# Shaping a nanobody against a Fervidobacterium regulator

The target, a putative transcriptional regulator from Fervidobacterium: MRRKCACQHRGEGHHGPHICEQIGFSVGDYLTAVILKELSKKPMHGYELYDKISQAEYYPFKHDQSVIYSLLRKLNAHGLVSYSLQEGNGGLRKVYEITEEGLKYLEQLVEYISRLKQAFDLFLNA

The starting binder, a nanobody (VHH): EVQLVESGGGVVQPGGSLRLSCVASRIIDDLDLMAWYRQTPGNQRDWLATINWTRKSAYADSVKGRFTVSRDNAKNTVYLQMNSLRPEDTALYYCRDPFPQYWGQGTLVTVSS

Modelled complex:
Amino acid sequence: MRRKCACQHRGEGHHGPHICEQIGFSVGDYLTAVILKELSKKPMHGYELYDKISQAEYYPFKHDQSVIYSLLRKLNAHGLVSYSLQEGNGGLRKVYEITEEGLKYLEQLVEYISRLKQAFDLFLNA
Amino acid sequence: EVQLVESGGGVVQPGGSLRLSCVASRIIDDLDLMAWYRQTPGNQRDWLATINWTRKSAYADSVKGRFTVSRDNAKNTVYLQMNSLRPEDTALYYCRDPFPQYWGQGTLVTVSS
């Protein structure tokens, strides 16, 4: 686990990453928030998700497709997303969906992003 | 721009129940993610519950099992059913649309004998 939360007991009923006494907020943390936001709108297979993120004005960074799939596997392993198999043109495809734990984590990320936005506004106007 | 209006707050005895409503000022389709928060004087707003377009929900540990979030898309309304209320649940309750970021005005819940 890349992060530890000093304000919560370790390993007890908590299944995903936590934002607590963590130092910094990486581009990878933001990409996680973007993925969870898009999956909270509807289930998607990985290519559809990649395409939406590549076109999103609120995510102006470039990532190759392998980064998205690697992060989806990590999020699934932490129980933040799940998938089902559906028939597609090239056989079975994974269709990802946000989980209850994913929604909880997304809310934590949104709260942290909101605090950062305020800090950025103050920094730029100071 | 969406305005959110909470209602249903009031005074209730410990152990009682209340249902809060949050009505958006215009129709929002099933794509929205809606949340409930509460705030006591001098403290940050605390997240309570979130519900998405497929009615999948998540809860803070402090209210899980006692509070239930639901939505009626035909009425453009999100609900918070609060059961087994405690004096610690006394707060100003807000609904929130995090995308885009909108807050309601809040509805006061007081749990006292």
């Amino acid at each position: 686990m890349r992060r530890k939360c000093a304000c919560q007991h370790r390993g007890e009923g908590h299944h995903g990453p936590h934002i607590c006494e963590q130092i910094g907020f990486s581009v990878g943390d933001y990409l996680t928030a973007v993925i969870l936001k898009e999956l909270s709108k509807k289930p998607m297979h990985g290519y559809e998700l990649y395409d939406k993120i590549s076109q999103a004005e609120y995510y102006p960074f470039k990532h190759d497709q392998s980064v998205i799939y690697s992060l989806l596997r990590k999020l699934n392993a932490h129980g933040l997303v799940s998938y089902s198999l559906q028939e597609g043109n090239g056989g079975l495809r994974k269709v990802y969906e946000i989980t209850e734990e994913g929604l909880k984590y997304l809310e934590q990320l949104v709260e942290y992003i909101s605090r950062l936005k305020q800090a950025f506004d103050l920094f730029l106007n100071a | 721009e969406v305005q959110l209006v909470e209602s249903g707050g009031g005074v209730v005895q410990p152990g009682g129940s209340l249902r809060l409503s949050c009505v958006a000022s215009r129709i929002i389709d099933d794509l929205d993610l809606m949340a409930w928060y509460r705030q006591t004087p001098g403290n940050q707003r605390d997240w309570l519950a979130t519900i998405n377009w497929t009615r999948k929900s998540a809860y803070a540990d402090s209210v899980k099992g006692r509070f239930t979030v639901s939505r009626d898309n035909a009425k453009n309304t999100v609900y918070l059913q609060m059961n087994s209320l405690r004096p610690e649940d006394t707060a100003l309750y807000y609904c929130r649309d995090p995308f885009p970021q909108y807050w309601g005005q809040g509805t006061l819940v007081t749990v006292s004998s």

The site is mostly helical. Target Lys37, Ser40 and Lys41 lead into a loop at Lys42 and Pro43. Further along, strand residue Ile98 and loop residue Thr99 precede a helical surface that mixes nonpolar Leu103, Leu106 and Val110 with polar Glu100, Lys104, Glu107, Glu111 and Ser114.

Every structure and every effect on binding described here is computed rather than measured. Each round applies swaps to the parent, the best binder so far. Numbering is sequential along each chain and follows no antibody scheme.

## CDR3, CDR1 and the helical face

Round 1. Binder Ala35 grazes target Glu107, and binder Trp53 grazes target Lys41. In CDR3, Arg96 forms a salt bridge with target Glu107 and a hydrogen bond to Ser114, while Phe99 rests on target Lys37, Leu106 and Val110. How does p.Ala35Lys + p.Trp53Leu + p.Arg96Ser + p.Phe99Trp fare?

Prediction: It underperforms the parent in silico and has no reliable pose. Losing the salt bridge or enlarging the ring could be responsible, but the swaps cannot be separated.

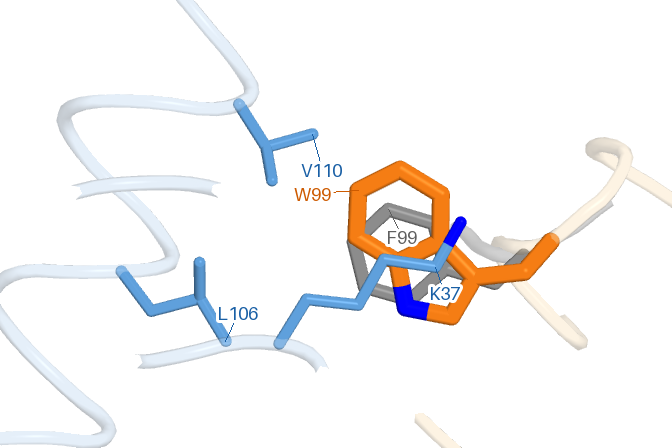
The p.Phe99Trp swap near target Lys37, Leu106 and Val110, with the old side chain gray, the new one orange and target residues blue. These views use one predicted model apiece and draw its polar contacts as dashes; some don't hold up in repeat predictions, and the text doesn't count them.

Round 2. In CDR1, Leu33 lightly touches target Ser40, Leu103 and Leu106. What does p.Leu33Phe do?

Prediction: The swap is disfavored by the calculation, and the binder's placement becomes uncertain. Both side chains are nonpolar, so the likely problem is shape: a rigid ring may not fit where leucine does.

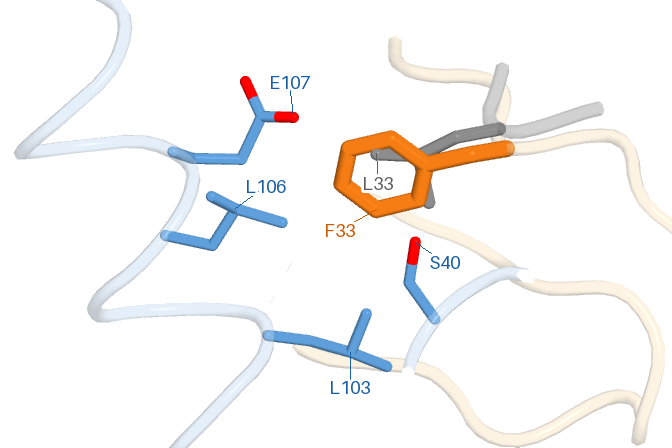
The p.Leu33Phe swap beside target Ser40, Leu103, Leu106 and Glu107.

Round 3. CDR1 residue Leu31 lies against target Lys41, and binder Phe99 covers the target patch of Lys37, Leu106 and Val110. What follows from p.Leu31Trp + p.Phe99Met?

Prediction: In silico, the pair underperforms. No dependable pose emerges. Flexible methionine may replace a flat ring poorly, or tryptophan may crowd CDR1.

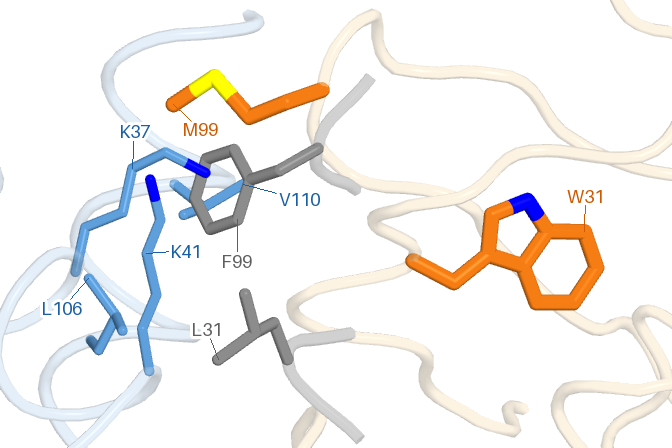
The p.Leu31Trp + p.Phe99Met swaps with target Lys37, Lys41, Leu106 and Val110.

Round 4. Binder Arg96 pairs with target Glu107, near the patch under binder Phe99. How does p.Arg96Glu + p.Phe99Leu compare?

Prediction: This variant is disfavored by the calculation, with its contacts unresolved. A negative charge near target Glu107 could be repelled, and leucine offers less surface than phenylalanine.

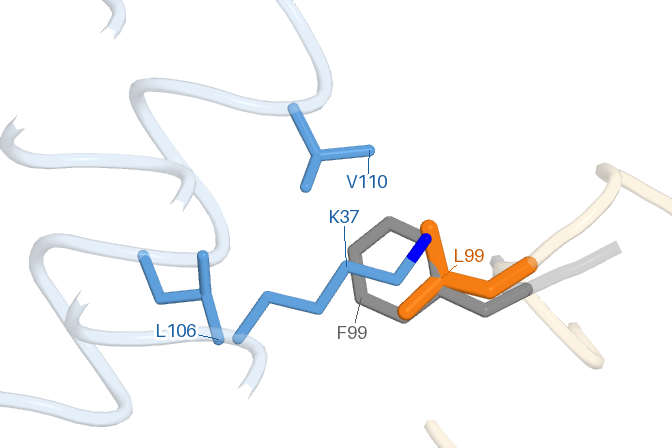
The p.Phe99Leu swap, laid onto the parent's pose, with target Lys37, Leu106 and Val110.

Round 5. CDR2 residue Tyr59 skims target Lys104, while binder Phe99 sits on its patch. What happens with p.Tyr59Phe + p.Phe99Tyr, which removes one hydroxyl and adds another?

Prediction: The design underperforms in silico and cannot be placed with confidence. Burying a hydroxyl against target Leu106 and Val110 could be costly, though the loss at binder position 59 may also matter.

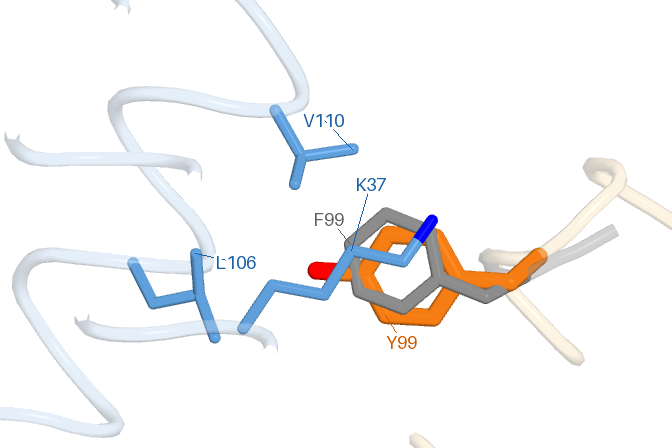
The p.Phe99Tyr swap facing target Lys37, Leu106 and Val110.

Round 6. Ser57 in CDR2 brushes target Glu100 and Leu103, and binder Phe99 still meets target Lys37, Leu106 and Val110. What of p.Ser57Thr + p.Phe99Gly?

Prediction: It is disfavored by the calculation, without a trustworthy pose. Glycine removes the ring and may loosen CDR3, but threonine's share is unknown.

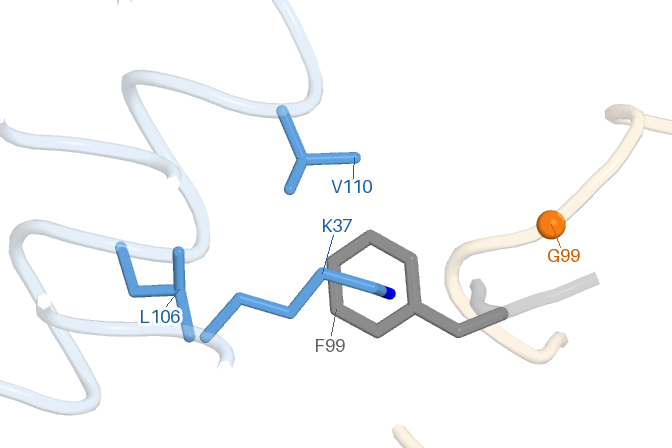
The p.Phe99Gly swap with target Lys37, Leu106 and Val110.

Round 7. With binder Phe99 on that same patch, what does p.Phe99Pro do alone?

Prediction: Proline underperforms in silico, so the starting design remains the parent. The pose is uncertain, but the loss belongs to position 99. A need for the phenyl ring would fit every variant so far, although proline also constrains the backbone.

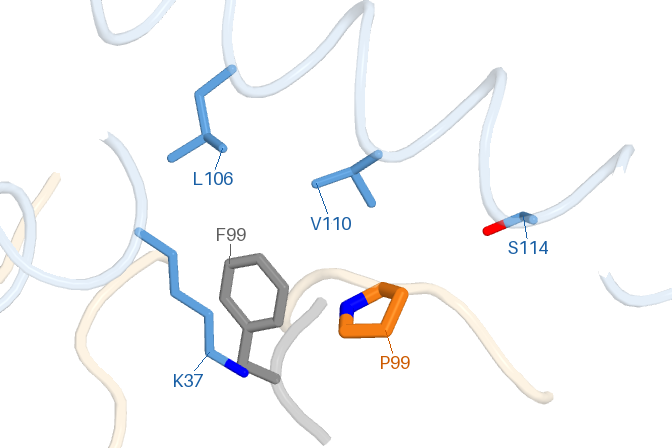
The p.Phe99Pro swap, overlaid on the parent's pose, with target Lys37, Leu106, Val110 and Ser114.

## CDR2 and the target from Ser40 to Pro43

Round 8. Thr54 in CDR2 makes no lasting contact with the target. How does p.Thr54Leu fare?

Prediction: It outperforms the parent in silico and is carried forward. The leucine settles against target Pro43, suggesting that a longer nonpolar side chain reaches a ring that threonine misses.

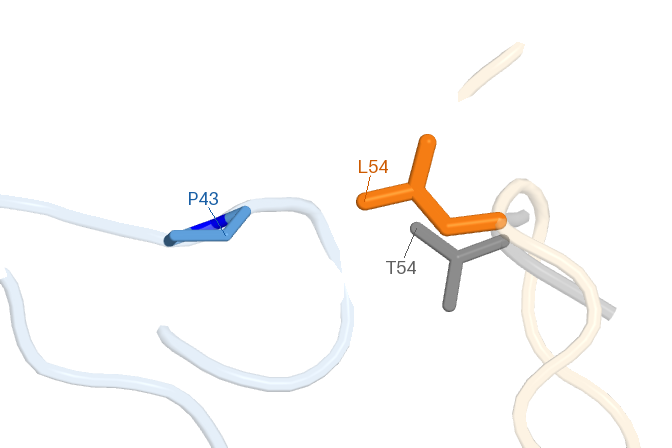
The p.Thr54Leu swap beside target Pro43.

Round 9. In this parent, Asp32 and Trp53 lack steady target contacts. Binder Arg96 now only grazes target Glu107, Val110, Glu111 and Ser114, and binder Pro98 brushes target Glu107 and Val110. What comes of p.Asp32Glu + p.Trp53Ile + p.Arg96Lys + p.Pro98Leu?

Prediction: The set is favored by the calculation, and all four swaps join the parent. Binder Glu32 lies along target Lys41 and forms a salt bridge with it. Binder Ile53, Lys96 and Leu98 lightly touch target Lys41, Val110 and Glu107, respectively, while framework Tyr37 loses its hydrogen bond to target Glu111. Glutamate's extra reach is a plausible contributor, but no swap is isolated.

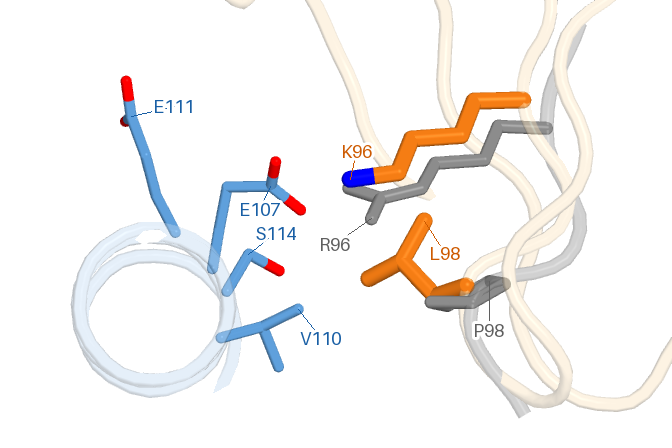
The p.Arg96Lys + p.Pro98Leu swaps with target Glu107, Val110, Glu111 and Ser114.

Round 10. In CDR2, Asn52 hydrogen-bonds to the backbone of target Ser40, and Ser57 skims target Glu100 and Leu103. What does p.Asn52Phe + p.Ser57Ile do?

Prediction: It is strongly disfavored by the calculation, and no clear pose is found. Phenylalanine's side chain cannot make the backbone hydrogen bond, a likely cost whatever isoleucine does.

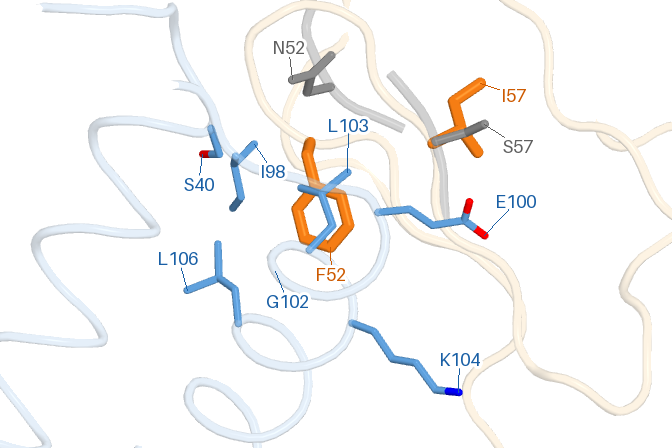
The p.Asn52Phe + p.Ser57Ile swaps, laid onto the parent's pose, near target Ser40, Ile98, Glu100 and Leu103.

Round 11. Binder Leu33 and Asn52 both engage target Ser40. Binder Leu54 now just brushes target Lys41, Lys42 and Pro43, as binder Leu98 does target Glu107. How does p.Leu33Trp + p.Asn52Tyr + p.Leu54Met + p.Leu98Ile compare?

Prediction: The variant underperforms by a wide margin in silico, leaving no reliable contacts to inspect. Two large rings may crowd target Ser40 while displacing the asparagine's hydrogen bond.

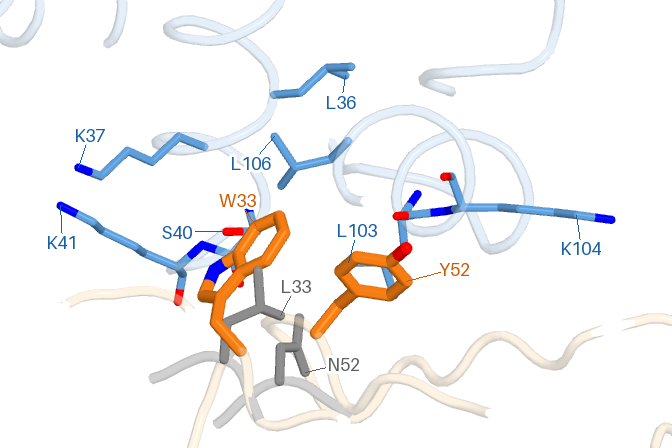
The p.Leu33Trp + p.Asn52Tyr swaps, overlaid on the parent's pose, near target Lys37, Ser40, Lys41, Leu103 and Leu106.

Round 12. CDR1 residue Met34 has no steady target contact, and binder Asn52 bonds to target Ser40. Binder Leu54 grazes the target around Pro43, and binder Lys96 grazes target Val110. What of p.Met34Ile + p.Asn52Asp + p.Leu54Arg + p.Lys96Arg?

Prediction: This set is heavily disfavored by the calculation. Binder Ile34 stays out of contact, Arg54 leans on target Pro43, and Arg96 forms salt bridges with target Glu107 and Glu111. Binder Asp52, however, merely brushes target Ser40 and Ile98. The missing hydrogen bond may outweigh the new charge pairs.

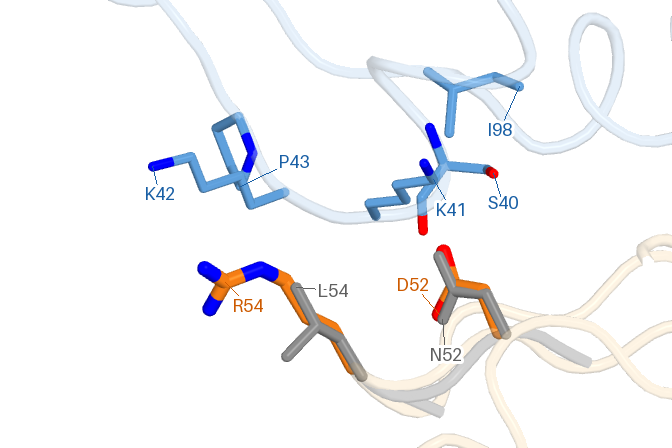
The p.Asn52Asp + p.Leu54Arg swaps with target Ser40, Lys41, Lys42, Pro43 and Ile98.

Round 13. The parent's Asn52 holds the backbone of target Ser40. What does p.Asn52Asp do by itself?

Prediction: In silico, it underperforms greatly. Asp52 rests on target Leu103 and the backbone bond is gone. Elsewhere, binder Tyr37 gains a hydrogen bond and Lys96 a salt bridge to target Glu111, and binder Ala58 meets target Lys104, yet these do not compensate. Aspartate is about the size of asparagine, but it is charged and lacks the amide NH2. The position therefore probably needs a compact, neutral donor for a backbone carbonyl, which also fits the phenylalanine and tyrosine results.

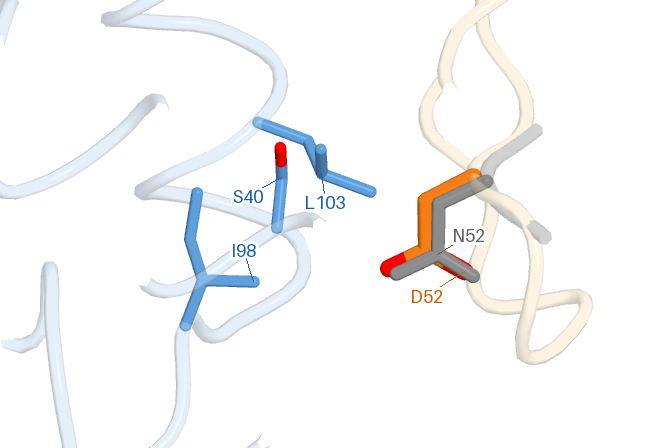
The p.Asn52Asp swap with target Ser40, Ile98 and Leu103.

## Across the three binder loops

Round 14. Binder Met34 has no persistent contact with the target. How does p.Met34Val fare?

Prediction: It comes out about level in silico, and the parent keeps methionine. Valine is also out of contact, though binder Glu32 and Leu33 lose their packing against target Lys41 and Ser40, respectively. The side chain probably faces into the nanobody, where valine seems tolerated.

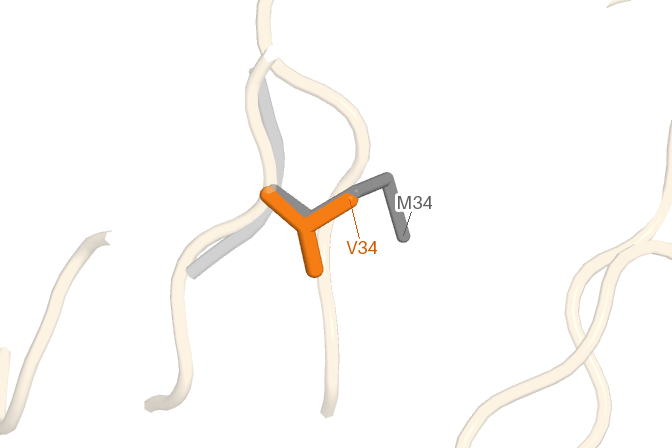
The p.Met34Val swap, with no target residue near enough to draw.

Round 15. Binder Glu32 pairs with target Lys41, and binder Phe99 rests on target Lys37 and Val110. In CDR2, Ser57 grazes target Glu100 and Leu103, and Tyr59 grazes target Glu100 and Lys104. What follows from p.Glu32Asp + p.Ser57Thr + p.Tyr59Asn + p.Phe99Asp?

Prediction: The combination is sharply disfavored by the calculation and has no settled pose. A carboxylate on a largely nonpolar patch is one suspect, and the shorter reach toward target Lys41 is another.

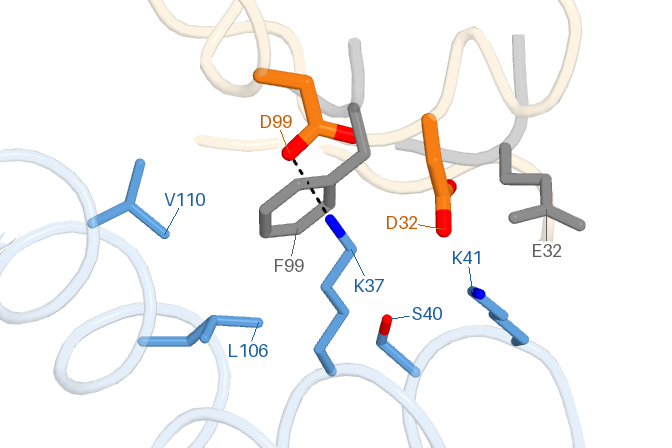
The p.Glu32Asp + p.Phe99Asp swaps with target Lys37, Ser40, Lys41, Leu106 and Val110.

Round 16. Binder Ser57 lightly touches target Glu100 and Leu103, while Pro100 in CDR3 has no steady partner. What happens with p.Ser57Val + p.Pro100Arg?

Prediction: The pair far outperforms the parent in silico, and both swaps are kept. Val57 makes the same light contacts as serine, and Arg100 makes no lasting ones, so their own contacts do not explain the gain. Other binder residues shift: Leu33 moves its packing from target Ser40 to Leu106, Asn52 settles on target Leu103, and Ile53 on target Lys41. Either swap may help the loops seat differently.

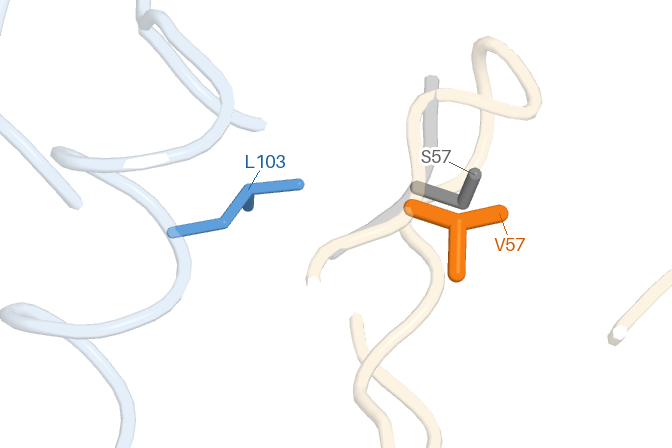
The p.Ser57Val swap beside target Leu103.

Round 17. In CDR2, Val57 skims target Glu100 and Leu103, and Ala58 nestles against both and target Lys104. In CDR3, Leu98 lies on target Glu107, and Phe99 covers its usual patch. How does p.Val57Lys + p.Ala58Glu + p.Leu98Lys + p.Phe99Val compare?

Prediction: It underperforms severely in silico, with no credible pose. Three nonpolar side chains become charged and the ring is lost, and any of these changes could disturb the packing.

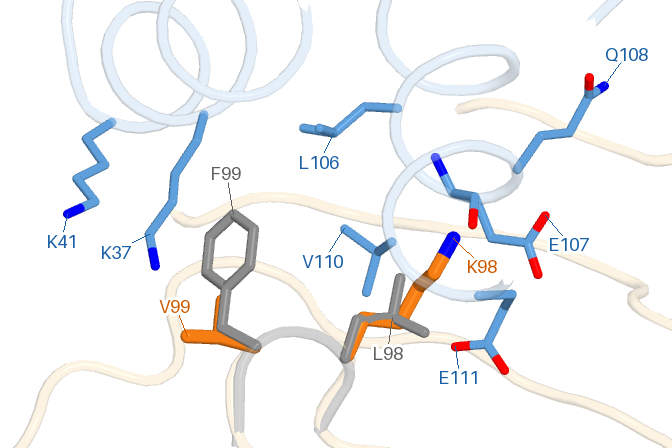
The p.Leu98Lys + p.Phe99Val swaps, laid onto the parent's pose, near target Lys37, Leu106, Glu107, Val110 and Glu111.

Round 18. Binder Leu98 rests against target Glu107. What does p.Leu98Lys do alone?

Prediction: Lysine is disfavored by the calculation. It lies against target Glu107 and Val110 and forms salt bridges with Glu107 and Glu111, while binder Tyr37 and Thr50 gain hydrogen bonds to target Glu111 and Glu107, respectively. But binder Asn52 loses its packing on target Leu103, binder Phe99 its packing on target Leu106, and binder Gln101 its hydrogen bond to target Glu111. Charged groups must shed water to pair, so the new bridges may not repay those losses.

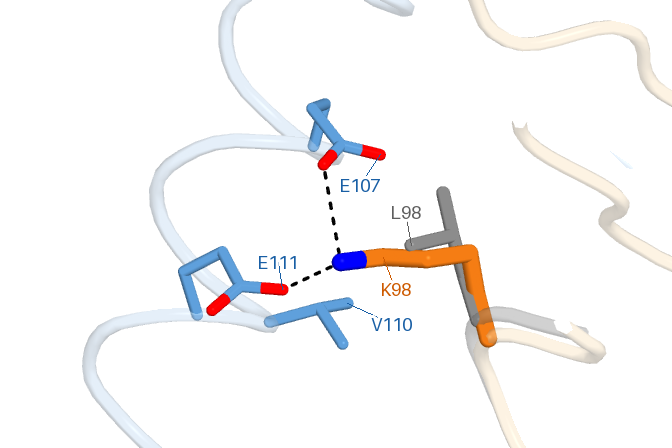
The p.Leu98Lys swap with target Glu107, Val110 and Glu111.

Round 19. Binder Ala58 sits against target Glu100, Leu103 and Lys104. In CDR3, Lys96 forms a salt bridge with target Glu111, Phe99 covers its patch, and Gln101 hydrogen-bonds to target Glu111 and Ser114. What comes of p.Ala58Met + p.Lys96Gly + p.Phe99His + p.Gln101Lys?

Prediction: The set is strongly disfavored by the calculation, and its placement is unresolved. Crowding at binder position 58, the removed salt bridge and a more polar ring are all possible causes.

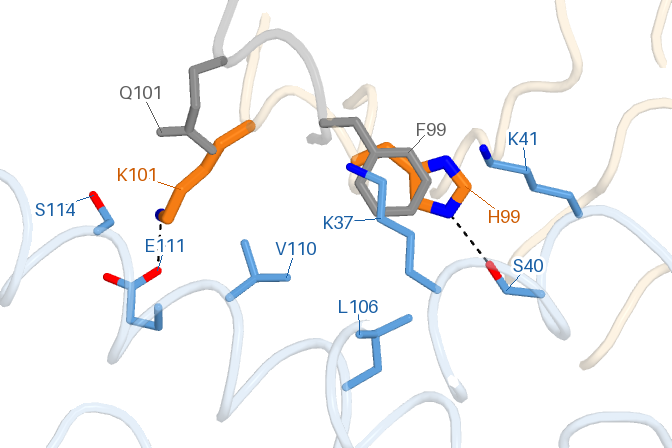
The p.Phe99His + p.Gln101Lys swaps near target Lys37, Leu106, Val110, Glu111 and Ser114.

## The whole interface

The best design comes from round 16 and far outperforms the start in silico, with a confidently predicted interface. It carries p.Asp32Glu + p.Trp53Ile + p.Thr54Leu + p.Ser57Val + p.Arg96Lys + p.Pro98Leu + p.Pro100Arg.

Its sequence: EVQLVESGGGVVQPGGSLRLSCVASRIIDDLELMAWYRQTPGNQRDWLATINILRKVAYADSVKGRFTVSRDNAKNTVYLQMNSLRPEDTALYYCKDLFRQYWGQGTLVTVSS

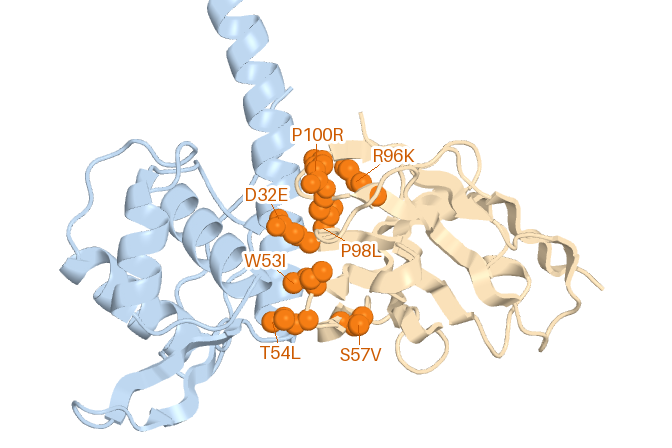
The final complex, with the target pale blue, the binder pale orange and side chains that differ from the start as orange spheres.

The predictions favor asparagine at binder position 52, bonded to the backbone of target Ser40, and phenylalanine at 99, over target Lys37, Leu106 and Val110. Every variant replacing either underperforms, although only Asp52 and Pro99 are tested alone. Single swaps also favor leucine at binder positions 33, 54 and 98, near target Leu106, Pro43 and Glu107, respectively, though Leu54's close packing does not persist.

Other preferences rest on grouped swaps: binder Glu32 and Ile53 at target Lys41, binder Lys96 paired with target Glu111, and binder Val57 with Arg100, which seem to act indirectly. Retained residues complete the modelled interface. Framework Tyr37 and Trp47 meet target Glu107, CDR2 Lys56 and Ala58 lie against target Leu103, and CDR3 Gln101 bonds to target Glu111 and Ser114.

The predictions argue against aromatic bulk at binder positions 33 and 52, aspartate at 52, lysine at 98 and giving up the phenyl ring at 99. On this surface they favor fitted nonpolar packing and a well-placed backbone hydrogen bond over extra salt bridges gained at their expense.